Side-chain replacements in a nanobody against Cas2

The nanobody covered a largely hydrophobic stretch of β-strands on the CRISPR-associated endoribonuclease Cas2, along with parts of the neighbouring helices and loops. Nothing was measured in a lab: all structures were computed, and each effect was judged from the predicted interface.

Target sequence: MYLIVVYDVDVSRVNSVRKTLRQFLNWIQNSVFEGELAESDFLELKDRLKKITKGEDSIIFFKFKAKYSFEKIIVGKDKSPVDNLI

Starting nanobody: QVQLVESGGGLVQAGDSLRLSCAASGRTFSIQVMAWFRQAPGKEREFVAAIIWSVGLAYYADSVRGRFTISKDNAKNTVNLRMNSLKSEDTAIYYCAARASSTVTYIPDPSSYDYWGQGTQVTVSS

Backbone model:
Amino acid sequence: MYLIVVYDVDVSRVNSVRKTLRQFLNWIQNSVFEGELAESDFLELKDRLKKITKGEDSIIFFKFKAKYSFEKIIVGKDKSPVDNLI
Amino acid sequence: QVQLVESGGGLVQAGDSLRLSCAASGRTFSIQVMAWFRQAPGKEREFVAAIIWSVGLAYYADSVRGRFTISKDNAKNTVNLRMNSLKSEDTAIYYCAARASSTVTYIPDPSSYDYWGQGTQVTVSS
């Protein structure tokens, strides 16, 4: 399957979340990772992220049957706070 | 509660362009994804395009890639579908859909979407 993962995680945990995501997926922009995963790897990724996050954190997975075209849209500068980005 | 209203459908000739709009109202701050689906007579509802609201990433079905463009207007809570180089195969009722749930969305699957518009007819004659 192809995934887009969007996260909004407290600063104290964000480096652990990014490190975990980099083991499975590719960074494409601030708070966004993408890539193809088998179902078993997706389930493992979810389990690992659950162990290092808390209830106030947000991680959302957008699943696709296969990789499709997508378009990056830049809204402001990359340094803008992304506190409400999923 | 989110309400979706489509507009812009109509009768056009093959090769023409058309622009659909979907206006969202209500508790729109919770929207994560907005998408277009379509359904031709006797067929299942099929995915056309989606936009991930928070980051503006667009995603297309293979049958429309390169011809259709999805875009959003945050100020109006509106999603647009610009349809170029229309074909008779594009004839369908086009539905706007929205997802507001929190953890996992399978983008091409109609069952992943919480809210639906009434639909707008697009007819492409040869």

Residues are numbered sequentially along each chain, not by an antibody scheme. In the starting model, the nanobody's CDR1 rested on target Ile60 and Phe62, while CDR2 spread over a patch that included target Ile4, Val6, Val32, Phe64 and Phe70. CDR3 ran alongside a target strand, making backbone hydrogen bonds with its Phe61 and Lys63. Each variant was made from the running best, initially the starting nanobody, and compared with it.

Variant 1. Changing valine 55 to isoleucine in CDR2 was predicted to be helpful, and this became the running best. Both side chains packed against target Val6 and Val32. With the partners unchanged, the gain probably came from isoleucine's extra carbon filling this aliphatic patch more completely.

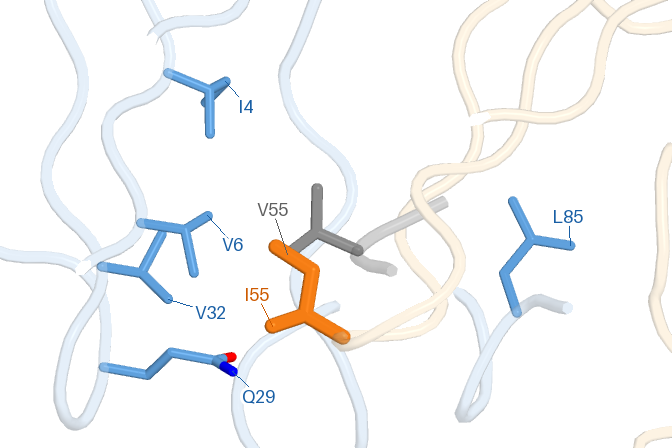
Valine 55 to isoleucine near target Val6 and Val32, with the old side chain gray, the new one orange and target residues blue. Here and below, any dashes link polar atoms that lie close in one sampled model; only those that persist from model to model count as bonds in the text.

Variant 2. The replacement of isoleucine 52 to leucine was predicted to be harmless, with no real gain, so Ile52 stayed. Isoleucine lay against target Ile4 and Phe62, and leucine kept these partners while also reaching Phe64. The site seemed to accept either branching pattern in an aliphatic side chain of this size.

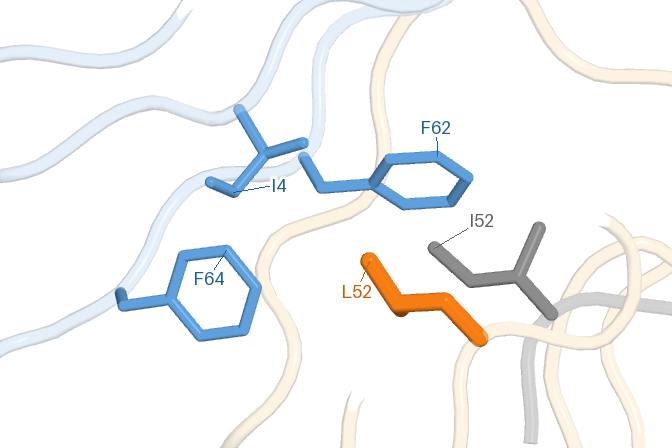
Isoleucine 52 to leucine beside target Ile4, Phe62 and Phe64.

Variant 3. Threonine 103 to methionine and threonine 105 to phenylalanine, made together in CDR3, were predicted to be very harmful and were dropped. Thr103 had made a backbone hydrogen bond with target Phe61, and Thr105 had bonded likewise with Phe61 and Lys63. The variant could not be placed reliably on the target. Losing two β-branched residues, which favor extended strands, may have disturbed this pairing, though their effects were not separated.

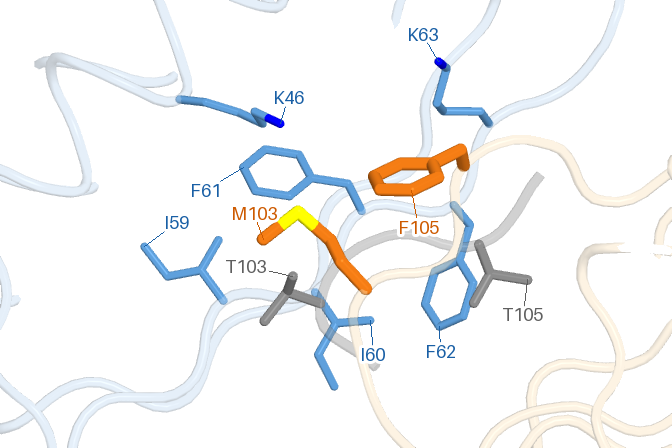
Threonine 103 to methionine and threonine 105 to phenylalanine, laid onto the earlier design's pose near target Phe61, Phe62 and Lys63.

Variant 4. Taking tyrosine 59 to valine was predicted to be harmful, and the tyrosine was kept. Its ring had rested against target Phe64 and Phe70, whereas the valine variant gave no trustworthy binding geometry. A short side chain plausibly could not span the gap to these aromatic rings.

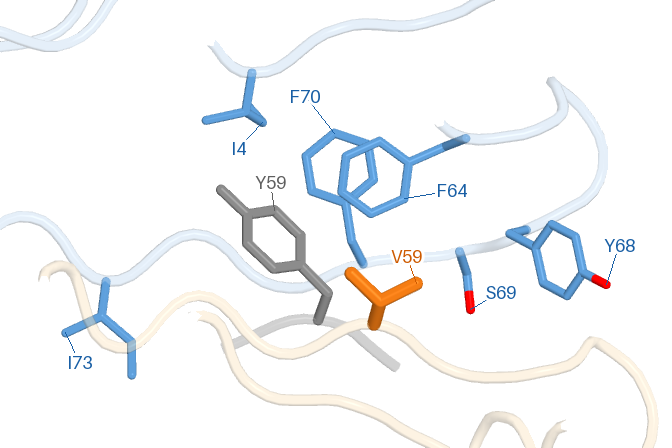
Tyrosine 59 to valine with target Phe64, Tyr68 and Phe70.

Variant 5. This variant combined glutamine 32 to valine in CDR1 with alanine 58 to tryptophan in CDR2, a pair predicted to be harmful. In the running best, Gln32 lay on target Ile60 and Phe62, while Ala58 had no consistent partner. The new contacts were too uncertain to read. Either the shorter reach of valine or the bulk of tryptophan could have been responsible, and neither was carried forward.

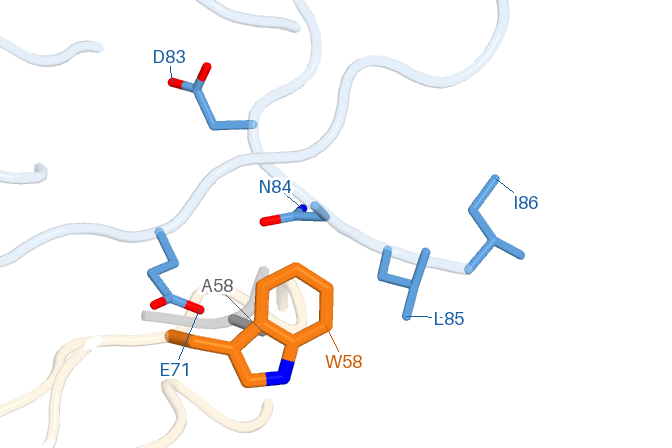
Alanine 58 to tryptophan near target Glu71, Leu85 and Ile86.

Variant 6. For leucine 57 to isoleucine, the predicted effect was neutral, and the running best stood. Leucine in this CDR2 position only grazed target Ile28, Ile73 and Val75, while isoleucine settled against target Ile4 and Phe70. The contacts did not explain why the closer packing brought no benefit.

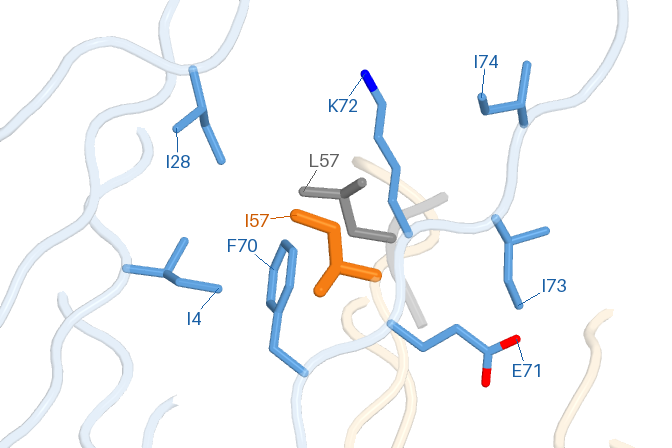
Leucine 57 to isoleucine among target Ile4, Ile28, Phe70 and Ile73.

Variant 7. Serine 54 to histidine together with tyrosine 59 to leucine was predicted to be strongly harmful, and both were discarded. Ser54 had brushed target Val6, and Tyr59 had covered target Phe64 and Phe70. No dependable model of the new complex emerged. Loss of aromatic packing was one likely cost, and the larger histidine may have added crowding.

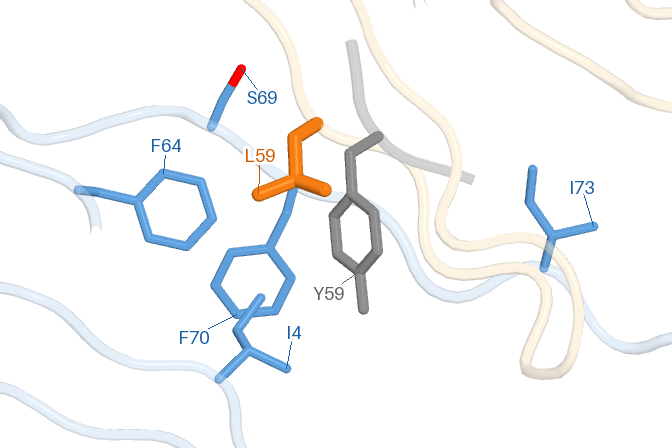
Tyrosine 59 to leucine near target Ile4, Phe64 and Phe70.

Variant 8. Pairing isoleucine 55 to phenylalanine with threonine 105 to aspartate was predicted to be very harmful, leaving the running best unchanged. Ile55 had sat on target Val6 and Val32, and the Thr105 backbone had bonded to target Phe61 and Lys63. The variant's position on the target was uncertain. The ring may have been too large for the aliphatic patch, or aspartate, charged and a poor strand former, may have been ill suited to pairing with a hydrophobic strand.

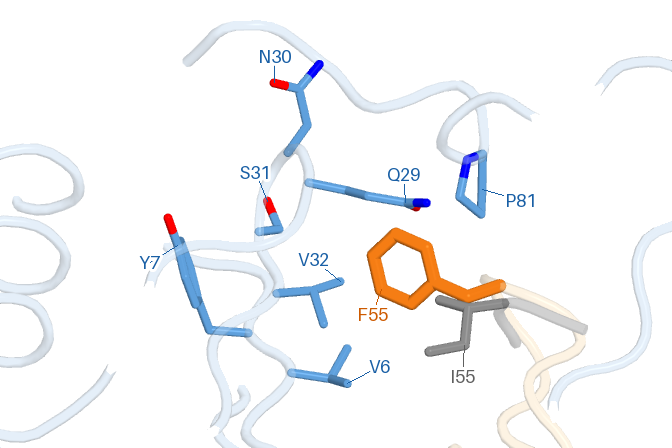
Isoleucine 55 to phenylalanine beside target Val6, Gln29 and Val32.

Variant 9. In CDR3, tyrosine 106 to aspartate and isoleucine 107 to valine were jointly predicted to be helpful, and both entered the running best. Tyr106 had stretched across target Lys63, Phe64 and Lys65, but Asp106 made only a glancing contact with Lys63. Val107 preserved isoleucine's packing against target Phe62 and Phe64 and its backbone hydrogen bond with Lys63. A negative charge near the target's lysines might explain the gain, although no salt bridge was seen and neither replacement was tried alone.

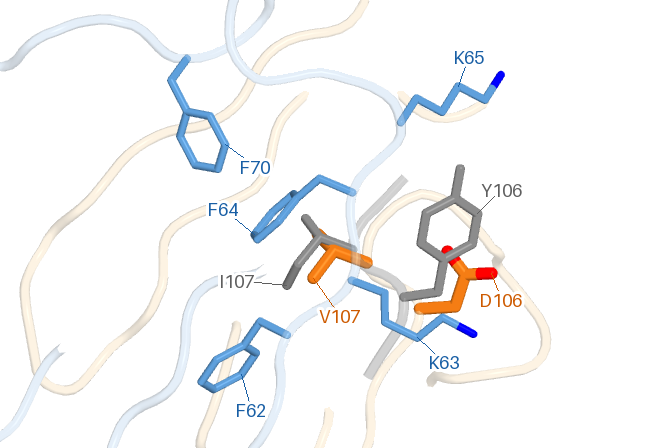
Tyrosine 106 to aspartate and isoleucine 107 to valine along target Phe62, Lys63, Phe64 and Lys65.

Variant 10. Returning isoleucine 55 to valine while changing aspartate 106 to arginine was predicted to be severely harmful, so neither was kept. Val55 still met target Val6 and Val32, while Arg106 pressed against target Lys63, bringing positive charges together. New packing of nanobody Asp62 on target Tyr68, and of nanobody Thr105 on target Phe62, did not compensate. Charge repulsion probably added to the cost of undoing variant 1.

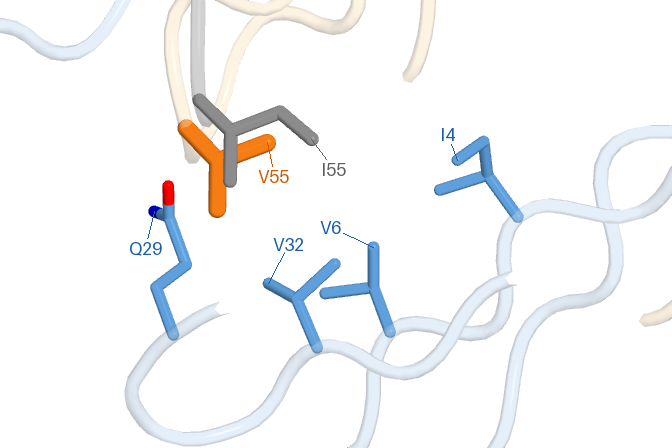
Isoleucine 55 to valine with target Ile4, Val6, Gln29 and Val32.

Variant 11. The combination of glycine 56 to asparagine and threonine 105 to isoleucine was predicted to be helpful and became the running best. Gly56 had lightly touched target Ile73, whereas Asn56 had no lasting contact. Ile105 retained the backbone hydrogen bonds with target Phe61 and Lys63 and added packing against Phe62, and nanobody Pro108 now reached target Phe64. Isoleucine, β-branched like threonine but more hydrophobic, offered a plausible explanation, though a contribution from Asn56 could not be excluded.

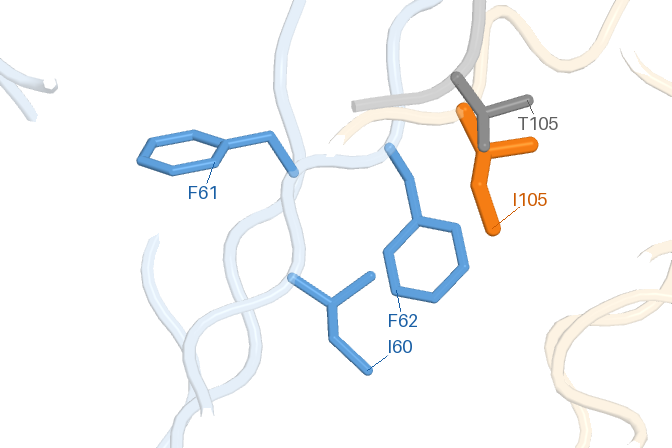
Threonine 105 to isoleucine beside target Ile60, Phe61 and Phe62.

Variant 12. Changing alanine 100 to valine in CDR3 was predicted to be harmless but no improvement, and alanine remained. Neither residue held a steady contact with the target, so the added hydrophobic surface presumably had nothing there to pack against.

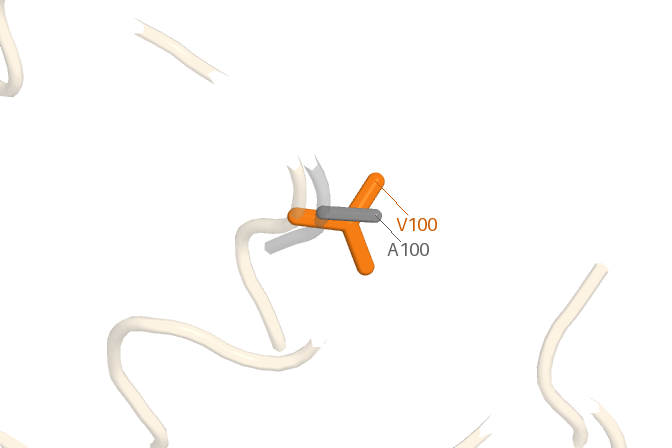
Alanine 100 to valine, with no target residue close enough to be drawn.

Variant 13. With leucine 57 to proline and tyrosine 59 to lysine, the predicted effect was very harmful, and the pair was set aside. Leu57 by now rested on target Ile4 and Leu85, and Tyr59 still lay on target Phe64 and Phe70. The variant had no reliable placement. Proline may have distorted the CDR2 backbone, and lysine would have brought a charge to an aromatic patch, but the blame could not be divided.

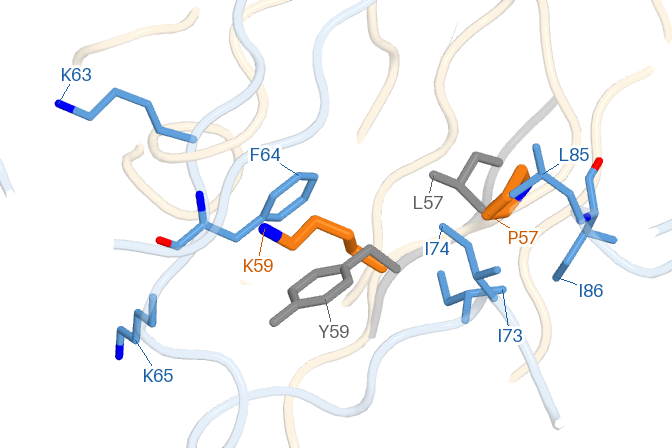
Leucine 57 to proline and tyrosine 59 to lysine, laid onto the earlier design's pose with target Phe64, Ile73 and Leu85.

Variant 14. Isoleucine 105 to phenylalanine, made alone, was predicted to be harmful, so Ile105 stayed. Phenylalanine kept the backbone hydrogen bonds with target Phe61 and Lys63 and the packing against Phe62, and nanobody Arg65 gained a contact with target Tyr68. The contacts therefore did not explain the loss. A compact β-branched residue may simply suit this strand better, which would also fit variant 3.

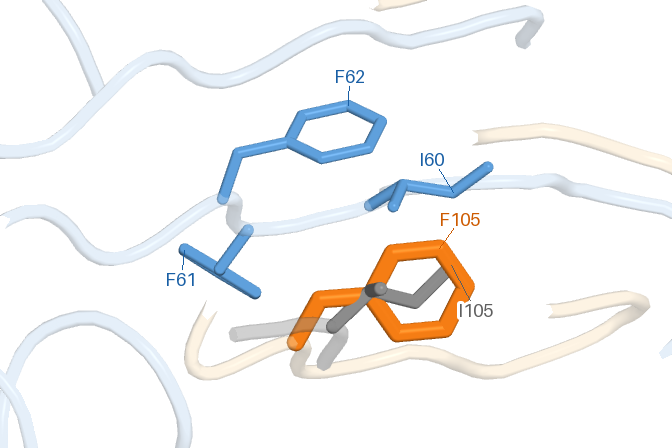
Isoleucine 105 to phenylalanine near target Ile60, Phe61 and Phe62.

Variant 15. The single replacement of tyrosine 59 to leucine was predicted to be harmful and was not adopted. Leucine reached the same target residues as tyrosine, Phe64 and Phe70. Taken with the valine result, this suggested that hydrophobicity alone was insufficient here, and that a broad, flat ring matched the target's phenylalanines better.

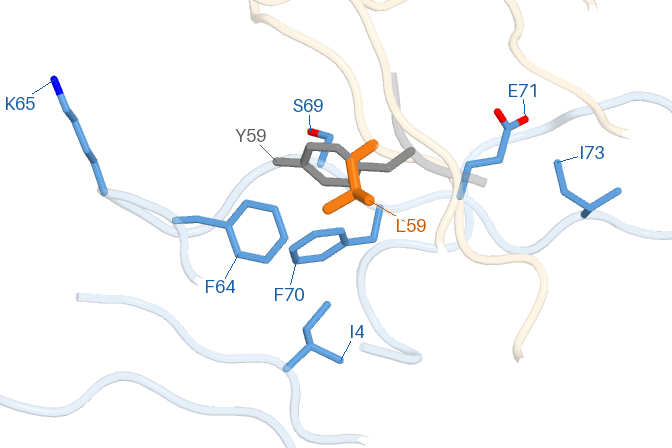
Tyrosine 59 to leucine among target Phe64, Ser69, Phe70 and Ile73.

Variant 16. Taking isoleucine 52 to phenylalanine was predicted to be harmful, and isoleucine was retained. In the running best, Ile52 touched target Ile4, Phe62 and Phe64. The new ring kept the aromatic partners but lost Ile4. Since leucine had been tolerated earlier, the difficulty was probably the ring's size or shape.

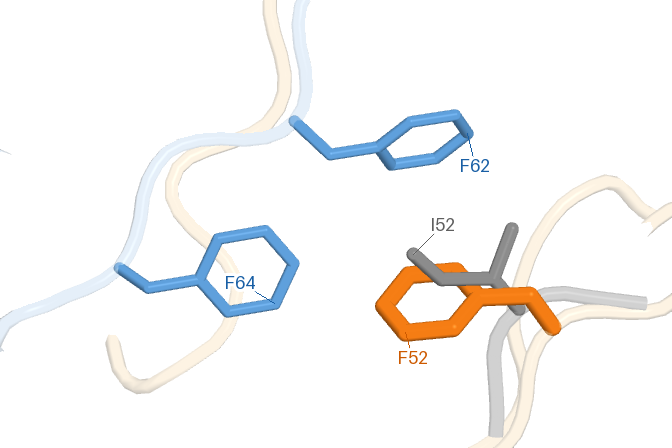
Isoleucine 52 to phenylalanine beside target Phe62 and Phe64, with the old binder laid onto the new pose.

Variant 17. Together, leucine 57 to isoleucine and valine 107 to alanine were predicted to be strongly harmful, and the running best stood. Leu57 had contacted target Ile4 and Leu85, while Val107 had lain against target Phe62 and Phe64 with its backbone bonded to Lys63. The new complex could not be modelled with confidence. Suspicion fell on alanine's small side chain because Ile57 had been neutral in variant 6, although that was in an earlier background.

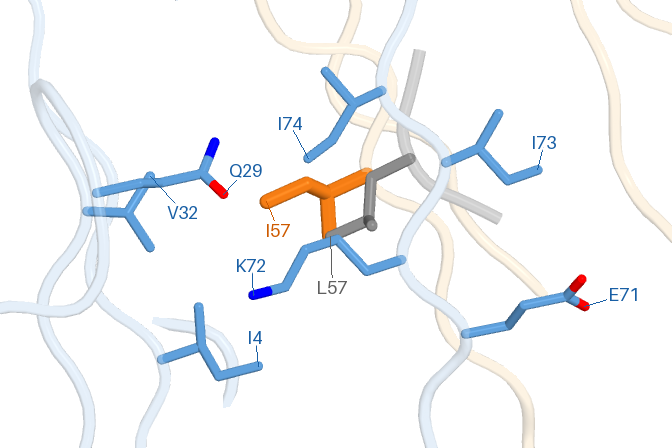
Leucine 57 to isoleucine near target Ile4, Val32 and Ile73.

The overall best was variant 11, which carried valine 55 to isoleucine, glycine 56 to asparagine, threonine 105 to isoleucine, tyrosine 106 to aspartate and isoleucine 107 to valine. It was predicted to be far better than the starting nanobody, although its interface was modelled with only moderate confidence.

Final nanobody: QVQLVESGGGLVQAGDSLRLSCAASGRTFSIQVMAWFRQAPGKEREFVAAIIWSINLAYYADSVRGRFTISKDNAKNTVNLRMNSLKSEDTAIYYCAARASSTVIDVPDPSSYDYWGQGTQVTVSS

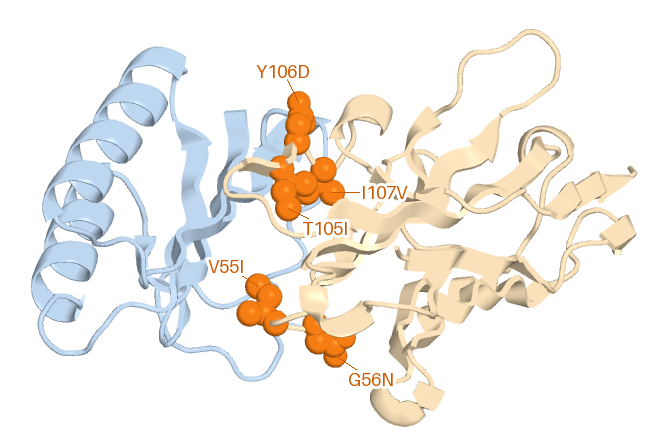
The whole final complex, with the target pale blue, the nanobody pale orange and the side chains that differ from the start as orange spheres.

Against this target, the predictions favored a CDR3 that paired with the backbone of target Phe61 and Lys63 through nanobody positions 103, 105 and 107, and that carried compact β-branched side chains. In the best design, Thr103 began this run, Val104 lay on target Phe42, Phe61 and Lys63, Ile105 on target Phe62, and Val107 on target Phe62 and Phe64. At nanobody position 106, near target Lys63, the predictions leaned toward aspartate and away from arginine, though only on the evidence of paired replacements.

In CDR2, they favored medium-sized aliphatic residues: isoleucine or leucine at 52 and 57, near target Ile4, and isoleucine at 55, over target Val6 and Val32. Nanobody position 59 did best with tyrosine against target Phe64 and Phe70. The clearest things to avoid were phenylalanine at nanobody position 52 or 105 and an aliphatic residue at 59. Paired replacements also cautioned against phenylalanine at 55, proline at 57, lysine at 59, aspartate at 105 and alanine at 107. Overall, the predictions favored side chains that matched the size and shape of this hydrophobic surface over ones that merely added bulk.